# Tuning an antibody Fv against a BadM/Rrf2 family regulator

The target is a BadM/Rrf2 family transcriptional regulator from Sulfurimonas.

Target sequence: MPLISTKGSYGLAAICELSKRKENSPMQIKEIALNANVPQNYLEQLLGKLRRAGLVESIRGAKGGYILARPPQDIKILDILMALEDDLKIVDTLVEHPILKLFFEDASESVKSIFNINMMELSAYQNKFLNYNI

Starting antibody Fv, numbered sequentially along each chain: VH: QVELVQSGAEVKKPGESLKISCKGSGYSFTYKFIGWVRQAPGKGLEWMGEILASRSIIEYSPSFQGQVTISADKSISTAYLQWSSLKASDTAMYYCARVNNDELTLKYWGQGTLVTVSS VL: DIALTQPASVSGSPGQSITISCTGTSSDVGLFSYLSWYQQHPGKAPKLMIYEVTKRPSGVSNRFSGSKSGNTASLTISGLQAEDEADYYCSSFSLSPMIFVFGGGTKLTVL

Folding the sequences together gives this model.
Amino acid sequence: MPLISTKGSYGLAAICELSKRKENSPMQIKEIALNANVPQNYLEQLLGKLRRAGLVESIRGAKGGYILARPPQDIKILDILMALEDDLKIVDTLVEHPILKLFFEDASESVKSIFNINMMELSAYQNKFLNYNI
Amino acid sequence: QVELVQSGAEVKKPGESLKISCKGSGYSFTYKFIGWVRQAPGKGLEWMGEILASRSIIEYSPSFQGQVTISADKSISTAYLQWSSLKASDTAMYYCARVNNDELTLKYWGQGTLVTVSS
Amino acid sequence: DIALTQPASVSGSPGQSITISCTGTSSDVGLFSYLSWYQQHPGKAPKLMIYEVTKRPSGVSNRFSGSKSGNTASLTISGLQAEDEADYYCSSFSLSPMIFVFGGGTKLTVL
Repeated sequence: MPLISTKGSYGLAAICELSKRKENSPMQIKEIALNANVPQNYLEQLLGKLRRAGLVESIRGAKGGYILARPPQDIKILDILMALEDDLKIVDTLVEHPILKLFFEDASESVKSIFNINMMELSAYQNKFLNYNI
Repeated sequence: QVELVQSGAEVKKPGESLKISCKGSGYSFTYKFIGWVRQAPGKGLEWMGEILASRSIIEYSPSFQGQVTISADKSISTAYLQWSSLKASDTAMYYCARVNNDELTLKYWGQGTLVTVSS
Repeated sequence: DIALTQPASVSGSPGQSITISCTGTSSDVGLFSYLSWYQQHPGKAPKLMIYEVTKRPSGVSNRFSGSKSGNTASLTISGLQAEDEADYYCSSFSLSPMIFVFGGGTKLTVL
């Protein structure tokens, strides 16, 4: 089983689309689904869970939609994944071996630290990629 | 291996303060909601509210807003339920539970803390 | 106010099937999207038996099944056994405010 499921990847894609909006303007779910290439019915469930976790807000009305609840620099990838995934475990069974327990705990924290970047840092990632290829 | 261990039973008088605890282990404590459930003697389950420590989000049931304080200490993976002035009607069993946000369920429960408030 | 209404008690004999109902207020369809059932034996914490209306967690007997029709969810226990004697609670998640809601509970007595 992959560490990040369809829920995590689709949720990240949706937040990426919201973070592109000028002045955090509302984005209708149909537009999010189209731009993120995510099934709309599935996205409705994910946006509800992201709203509960304080990562997005909904705006009512005909001109409404979804917005980020915080500026992109205040939203970590880890926050999104932890709102949508179970506990991001890298081991299914934790053995009671003292050394192995410490080792797997450290490994798990290292994996989580990889996702501890914010949405602005993620949006700058393509600049890193372009520079690296030169 | 998710485990929630609550503080021990309490016997208090009306007007006294109280803070009970729920220590979580076996999961990423700060990134999961911990909720509190009250059960008065011989009565049903009542949702009191919950906390998500990573985002500093606390949500109270309307019946308990202003009656209790929910808090957490991330450094020791512990959530708290606190009264500033206990009433006899606060006599109940109090459970903590970890919310599974994917299913919106309470799969993991603490053992409960019995609070008795009597004059 | 959001409320889930359950009968106060139900009873049945060993081997029979019983059904416990859970009725929401009016047409709050969203309330039942995440309906769950919990079993509680005396002196113990509740145990999740059904989630998302019909799904069973791993380790829960297939004698327990959930269903829904309109604003009423049902827990059915087939092949009733003495250890099924307990209190049963339905629960759902409200969106305004964002809270869990429990039904009043149903005491199941096995005769």

All structures and effects on binding described here are computed predictions, not measurements.

## Trial 1: Light-chain F93Y

The light-chain replacement F93Y, in CDR-L3, is predicted to improve binding. The original phenylalanine rests against target R52. Tyrosine keeps that contact and adds a hydrogen bond to the same arginine, a plausible benefit of putting a hydroxyl on the ring.

Nearby, heavy-chain L104 and light-chain Y34 settle against target K49, and the backbone of light-chain L95 hydrogen-bonds to target R51, while heavy-chain I57 loses its packing with target A53. This variant becomes the working design.

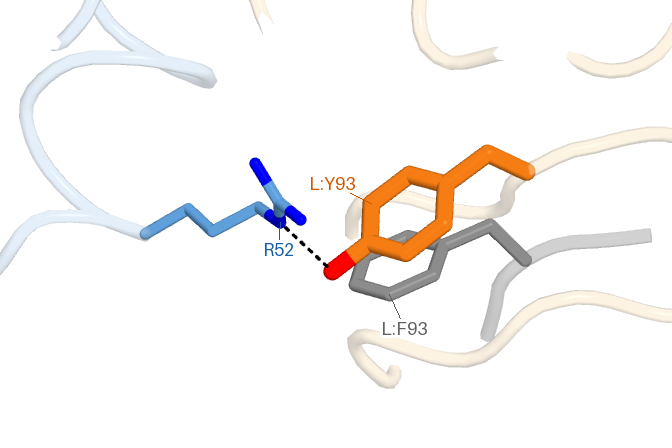
Light-chain F93Y beside target R52, with the old side chain in gray, the new one in orange and the target in blue. In every panel, a dashed line is a polar contact in that particular model; the description keeps to bonds found in a majority of the models.

## Trial 2: Heavy-chain Y31W

With heavy-chain Y31W, in CDR-H1, predicted binding is weaker. Tyrosine lies against the hydrophobic side chains of target L78 and M82. The larger tryptophan may fit that patch less well, but the variant cannot be placed reliably on the target, so its contacts are unknown. The working design keeps tyrosine.

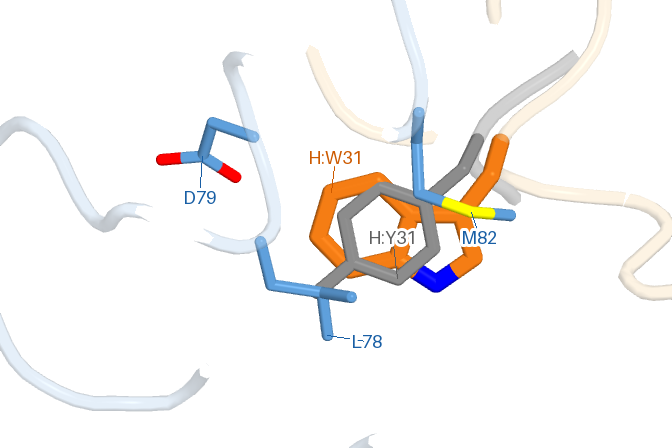
Heavy-chain Y31W with target L78, D79 and M82.

## Trial 3: Heavy-chain E50R and D102E

Heavy-chain E50R in CDR-H2 and D102E in CDR-H3 arrive together, and the modelled interaction gets much weaker. In the working design, heavy-chain E50 forms a salt bridge with target R52. Heavy-chain D102 sits against target K7, E85 and D86, with its backbone hydrogen-bonded to target K49.

E50R would put a positive charge where it faces another arginine, whereas D102E keeps its charge and adds a methylene. Repulsion is a reasonable suspicion, but the new complex is uncertain and neither replacement is tested alone. Both are dropped.

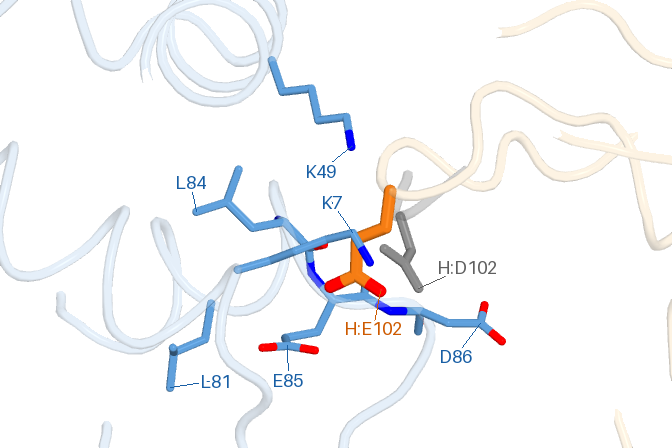
Heavy-chain D102E, overlaid on the earlier design's pose, with target residues including K7, K49, E85 and D86.

## Trial 4: Heavy-chain Y31W and L104I

Pairing heavy-chain Y31W with L104I, in CDR-H3, is predicted to impair binding. Both positions keep their partners: tryptophan meets target L78 and M82, and isoleucine meets target K49. Heavy-chain I57 regains target A53, while light-chain Y34 loses target K49.

These similar contacts do little to explain the decline. Y31W is unfavorable alone and could account for it, leaving the effect of L104I unclear. Neither is kept.

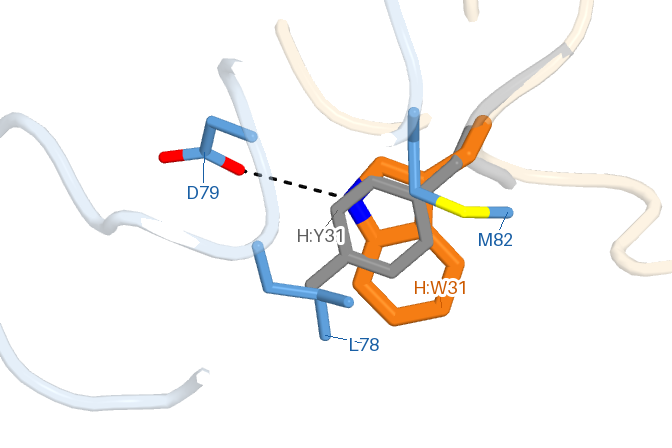
Heavy-chain Y31W in the paired variant, with target L78, D79 and M82.

## Trial 5: Heavy-chain L104D

Heavy-chain L104D leaves predicted binding about the same. Where leucine simply leans on target K49, aspartate forms salt bridges with target K49 and R52. A backbone hydrogen bond to that lysine passes from heavy-chain D102 to N101, light-chain Y34 loses contact with it, and heavy-chain I57 picks up target A53.

The new charge pairs may only just repay the lost packing and the cost of stripping water from a carboxylate. Leucine stays.

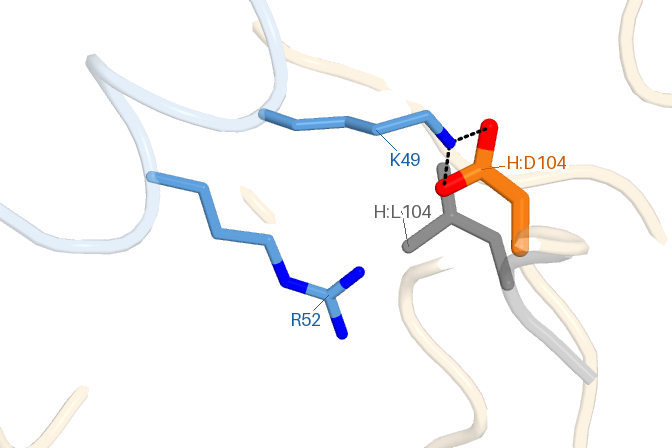
Heavy-chain L104D with target K49 and R52.

## Trial 6: Heavy-chain F33E

Predicted binding is far weaker after heavy-chain F33E, in CDR-H1. The phenylalanine lies against target R52, and aromatic rings make good partners for arginine's flat, charged end. Glutamate offers an opposite charge but gives up that broad surface. The ring probably matters more here, although there is no dependable model of the new complex to confirm it. The replacement is discarded.

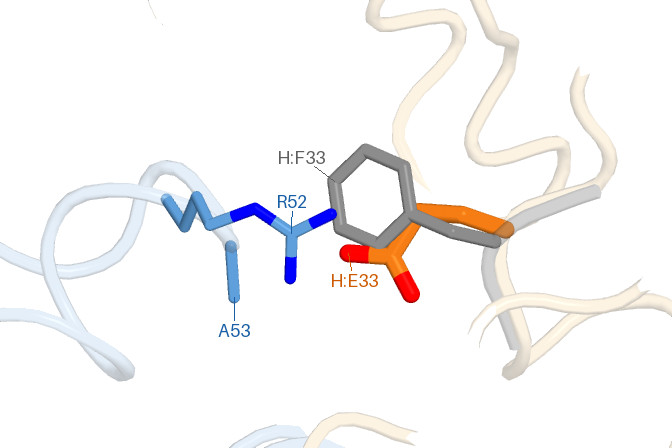
Heavy-chain F33E with target R52 and A53.

## Trial 7: Heavy-chain N101Y

Heavy-chain N101Y, in CDR-H3, is predicted to impair binding severely. Asparagine hydrogen-bonds to target R52 and to the backbone of target M82. Tyrosine carries its polar group at the far end of a bulky ring and may be unable to fit the same polar niche. Its actual placement is unresolved, and the working design is unchanged.

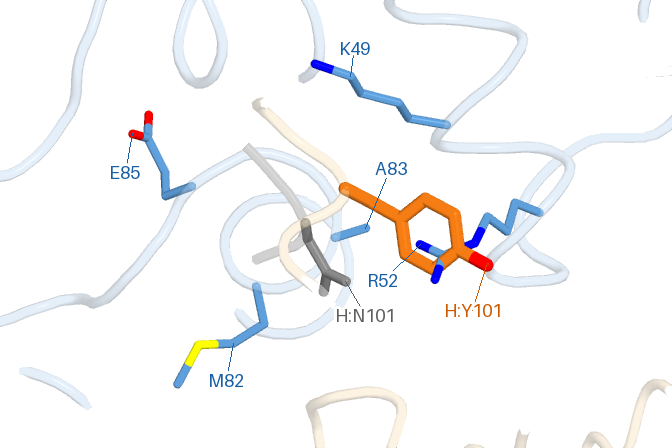
Heavy-chain N101Y, overlaid on the earlier design's pose, with target K49, R52, M82, A83 and E85.

## Trial 8: Heavy-chain N101L

The modelled interaction also gets much weaker with heavy-chain N101L. Leucine is close to asparagine in size, but its side chain cannot hydrogen-bond to target R52 or the M82 backbone. With the bound arrangement again uncertain, the inference is that polarity matters here and bulk is not the whole explanation. Asparagine remains.

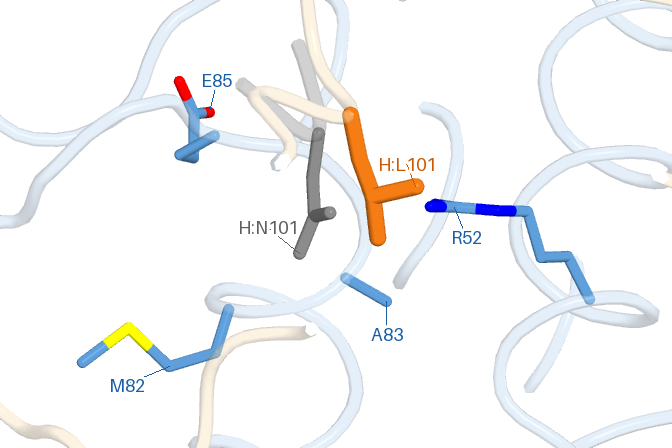
Heavy-chain N101L, overlaid on the earlier design's pose, with target R52, M82, A83 and E85.

## Trial 9: Heavy-chain L52I and R55K

Combining heavy-chain L52I and R55K, both in CDR-H2, makes predicted binding far weaker. The original leucine contacts target A53. The arginine, despite sitting near the like charge of target R70, forms a salt bridge with target D79 and a hydrogen bond to the backbone of target D74.

Both swaps look conservative, yet isoleucine branches closer to the backbone and lysine lacks arginine's planar spread of hydrogen-bond donors. Either could spoil the fit, and the variant yields no trustworthy geometry to separate them. Neither goes forward.

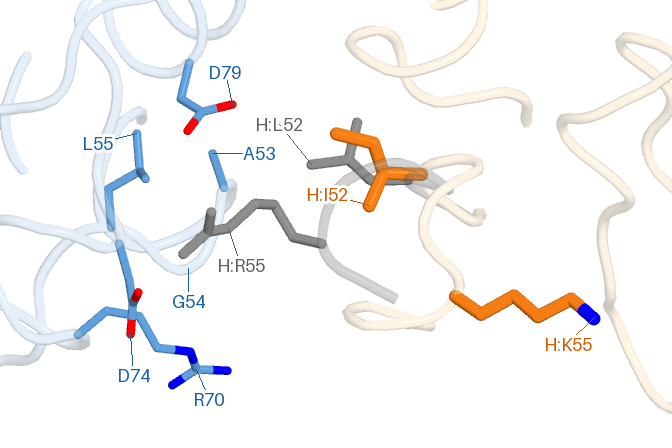
Heavy-chain R55K and L52I, overlaid on the earlier design's pose, with target residues including A53, R70, D74 and D79.

## Trial 10: Light-chain M98D

With light-chain M98D, in CDR-L3, the modelled interaction gets stronger. Methionine lies along target R51 and R52 without answering their charge. Aspartate stays against target R52 and forms a salt bridge with R51. No other contacts change, so better charge pairing is the likely reason. M98D joins the working design.

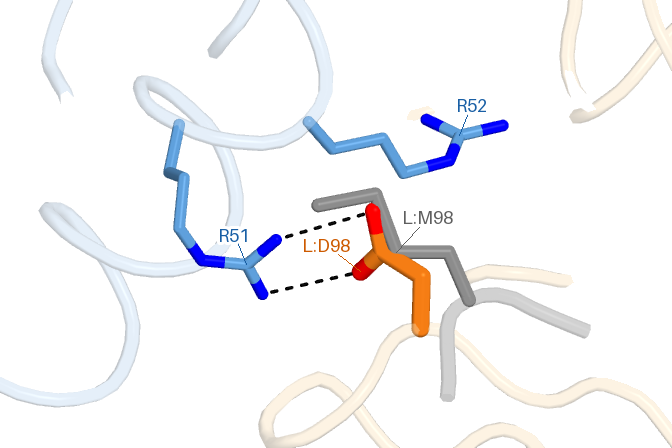
Light-chain M98D with target R51 and R52.

## Trial 11: Heavy-chain I57V

Heavy-chain I57V, in CDR-H2, makes no appreciable difference to predicted binding. Isoleucine and valine both merely graze target R52, A53 and G54, so removing a carbon probably costs little. Contacts appear elsewhere, including a salt bridge from heavy-chain D102 to target K49, but bring no clear benefit. The working design keeps isoleucine.

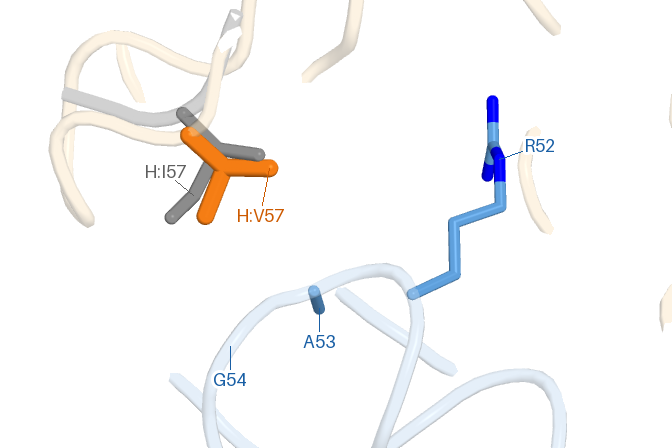
Heavy-chain I57V with target R52, A53 and G54.

## Trial 12: Heavy-chain S54L and light-chain S33I

Together, heavy-chain S54L in CDR-H2 and light-chain S33I in CDR-L1 are predicted to improve binding. Neither serine has a consistent partner on the target. The new leucine just brushes target D79, and the isoleucine only skims target Q45.

Around them, heavy-chain Y31 gains contact with target D79. Heavy-chain R55 comes to lie against target R70 and moves its hydrogen bond from the backbone of target D74 to that of A53. The larger side chains may help seat the loops, but their light contacts do not explain the gain, and neither can be credited alone. Both are carried forward.

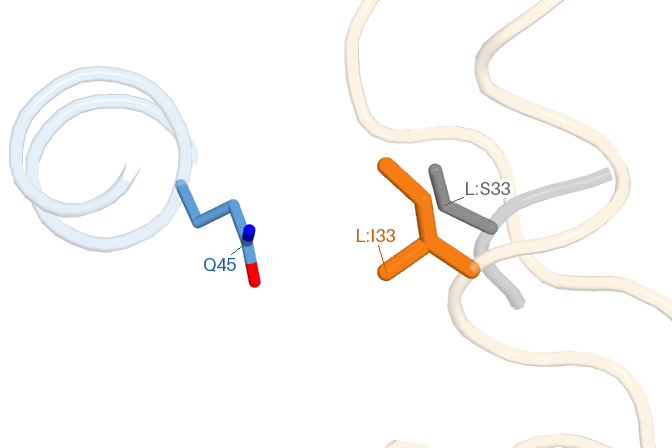
Light-chain S33I with target Q45.

## Trial 13: Heavy-chain N101E

Predicted binding holds roughly steady with heavy-chain N101E. In the current working design, asparagine hydrogen-bonds to the backbone of target M82 and touches target A83. Glutamate instead forms a salt bridge with target R52 and uses its own backbone to bond to target K49.

Heavy-chain S28 gains a hydrogen bond to target D87, while heavy-chain Y31 loses target D79 and heavy-chain R55 loses its bond to target A53. This looks like an even trade, and suggests that the position tolerates another flexible polar residue. The replacement is not adopted.

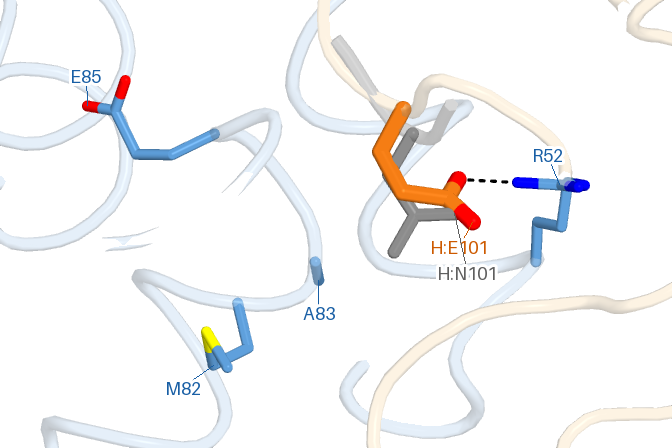
Heavy-chain N101E with target R52, M82, A83 and E85.

## Trial 14: Heavy-chain K32H

After heavy-chain K32H, in CDR-H1, predicted binding is stronger. Lysine spreads its hydrogen bonds over the backbones of target M82, E85 and D86. Histidine concentrates on target D86, resting against it and bonding to both its backbone and its side chain.

Heavy-chain N101 also gains packing and a backbone hydrogen bond with target D86, and heavy-chain Y31 hydrogen-bonds to target D79. This closer fit around the aspartates seems to outweigh the contacts that heavy-chain L104 and light-chain L95 lose with target K49. K32H enters the working design.

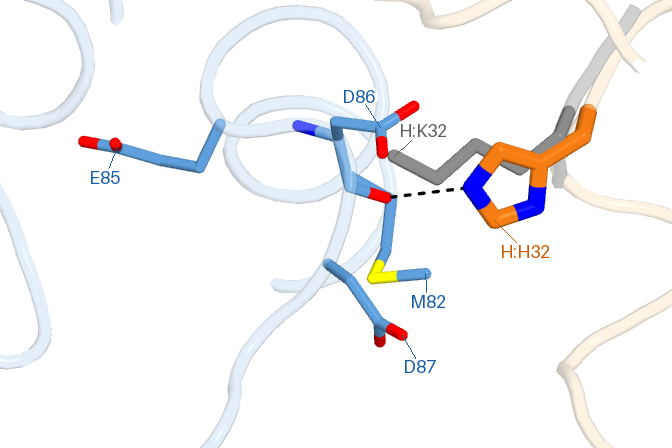
Heavy-chain K32H with target M82, E85, D86 and D87.

## Trial 15: Heavy-chain H32K and N101W

When heavy-chain H32K is combined with N101W, the modelled interaction gets far weaker. Both outgoing residues engage target D86, and the asparagine also contacts target A83 and the M82 backbone. Where their replacements would sit is uncertain.

Restoring lysine undoes the previous gain, and tryptophan plausibly shares the difficulties of tyrosine and leucine at heavy-chain position 101. The trial does not show how the loss divides between them, and both are rejected.

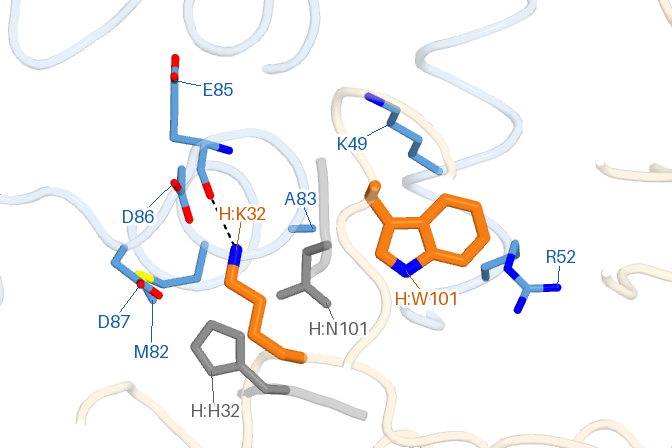
Heavy-chain N101W and H32K, with target residues including R52, M82, A83 and D86.

## The final design

The best design overall comes from trial 14, and its predicted binding is far stronger than the starting design's, with a confidently modelled interface. It carries heavy-chain K32H and S54L, and light-chain S33I, F93Y and M98D.

Final sequence: VH: QVELVQSGAEVKKPGESLKISCKGSGYSFTYHFIGWVRQAPGKGLEWMGEILALRSIIEYSPSFQGQVTISADKSISTAYLQWSSLKASDTAMYYCARVNNDELTLKYWGQGTLVTVSS VL: DIALTQPASVSGSPGQSITISCTGTSSDVGLFIYLSWYQQHPGKAPKLMIYEVTKRPSGVSNRFSGSKSGNTASLTISGLQAEDEADYYCSSYSLSPDIFVFGGGTKLTVL

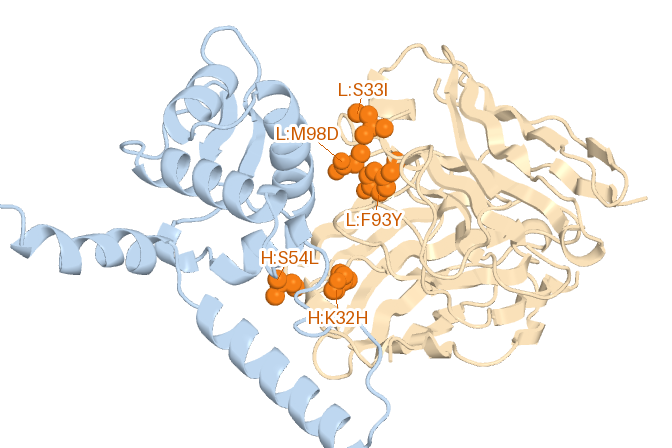
The whole final complex, with the target in pale blue, the binder in pale orange and side chains that differ from the start as orange spheres.

## What this target wants from a binder

At the target's basic patch, the predictions favor a mix of aromatic and acidic partners. Target R52 takes the rings of heavy-chain F33 and light-chain Y93, a hydrogen bond from that tyrosine, and a salt bridge from heavy-chain E50. Light-chain D98 pairs with target R51, and heavy-chain D102 with target K7 and K49.

Around target D86, they favor polar side chains: heavy-chain H32, N100 and N101, with heavy-chain R98 supplying the opposite charge. Heavy-chain Y31 covers target L78 and M82 while bonding to D79. Heavy-chain R55 pairs with that same aspartate, and heavy-chain L52 covers target A53.

On the heavy chain, the predictions argue against glutamate at position 33, tryptophan at 31, and hydrophobic or aromatic residues at 101. They also disfavor E50R with D102E, and L52I with R55K. An added salt bridge is no guarantee of progress: light-chain M98D improves predicted binding, whereas heavy-chain L104D and N101E give up other contacts and only break even.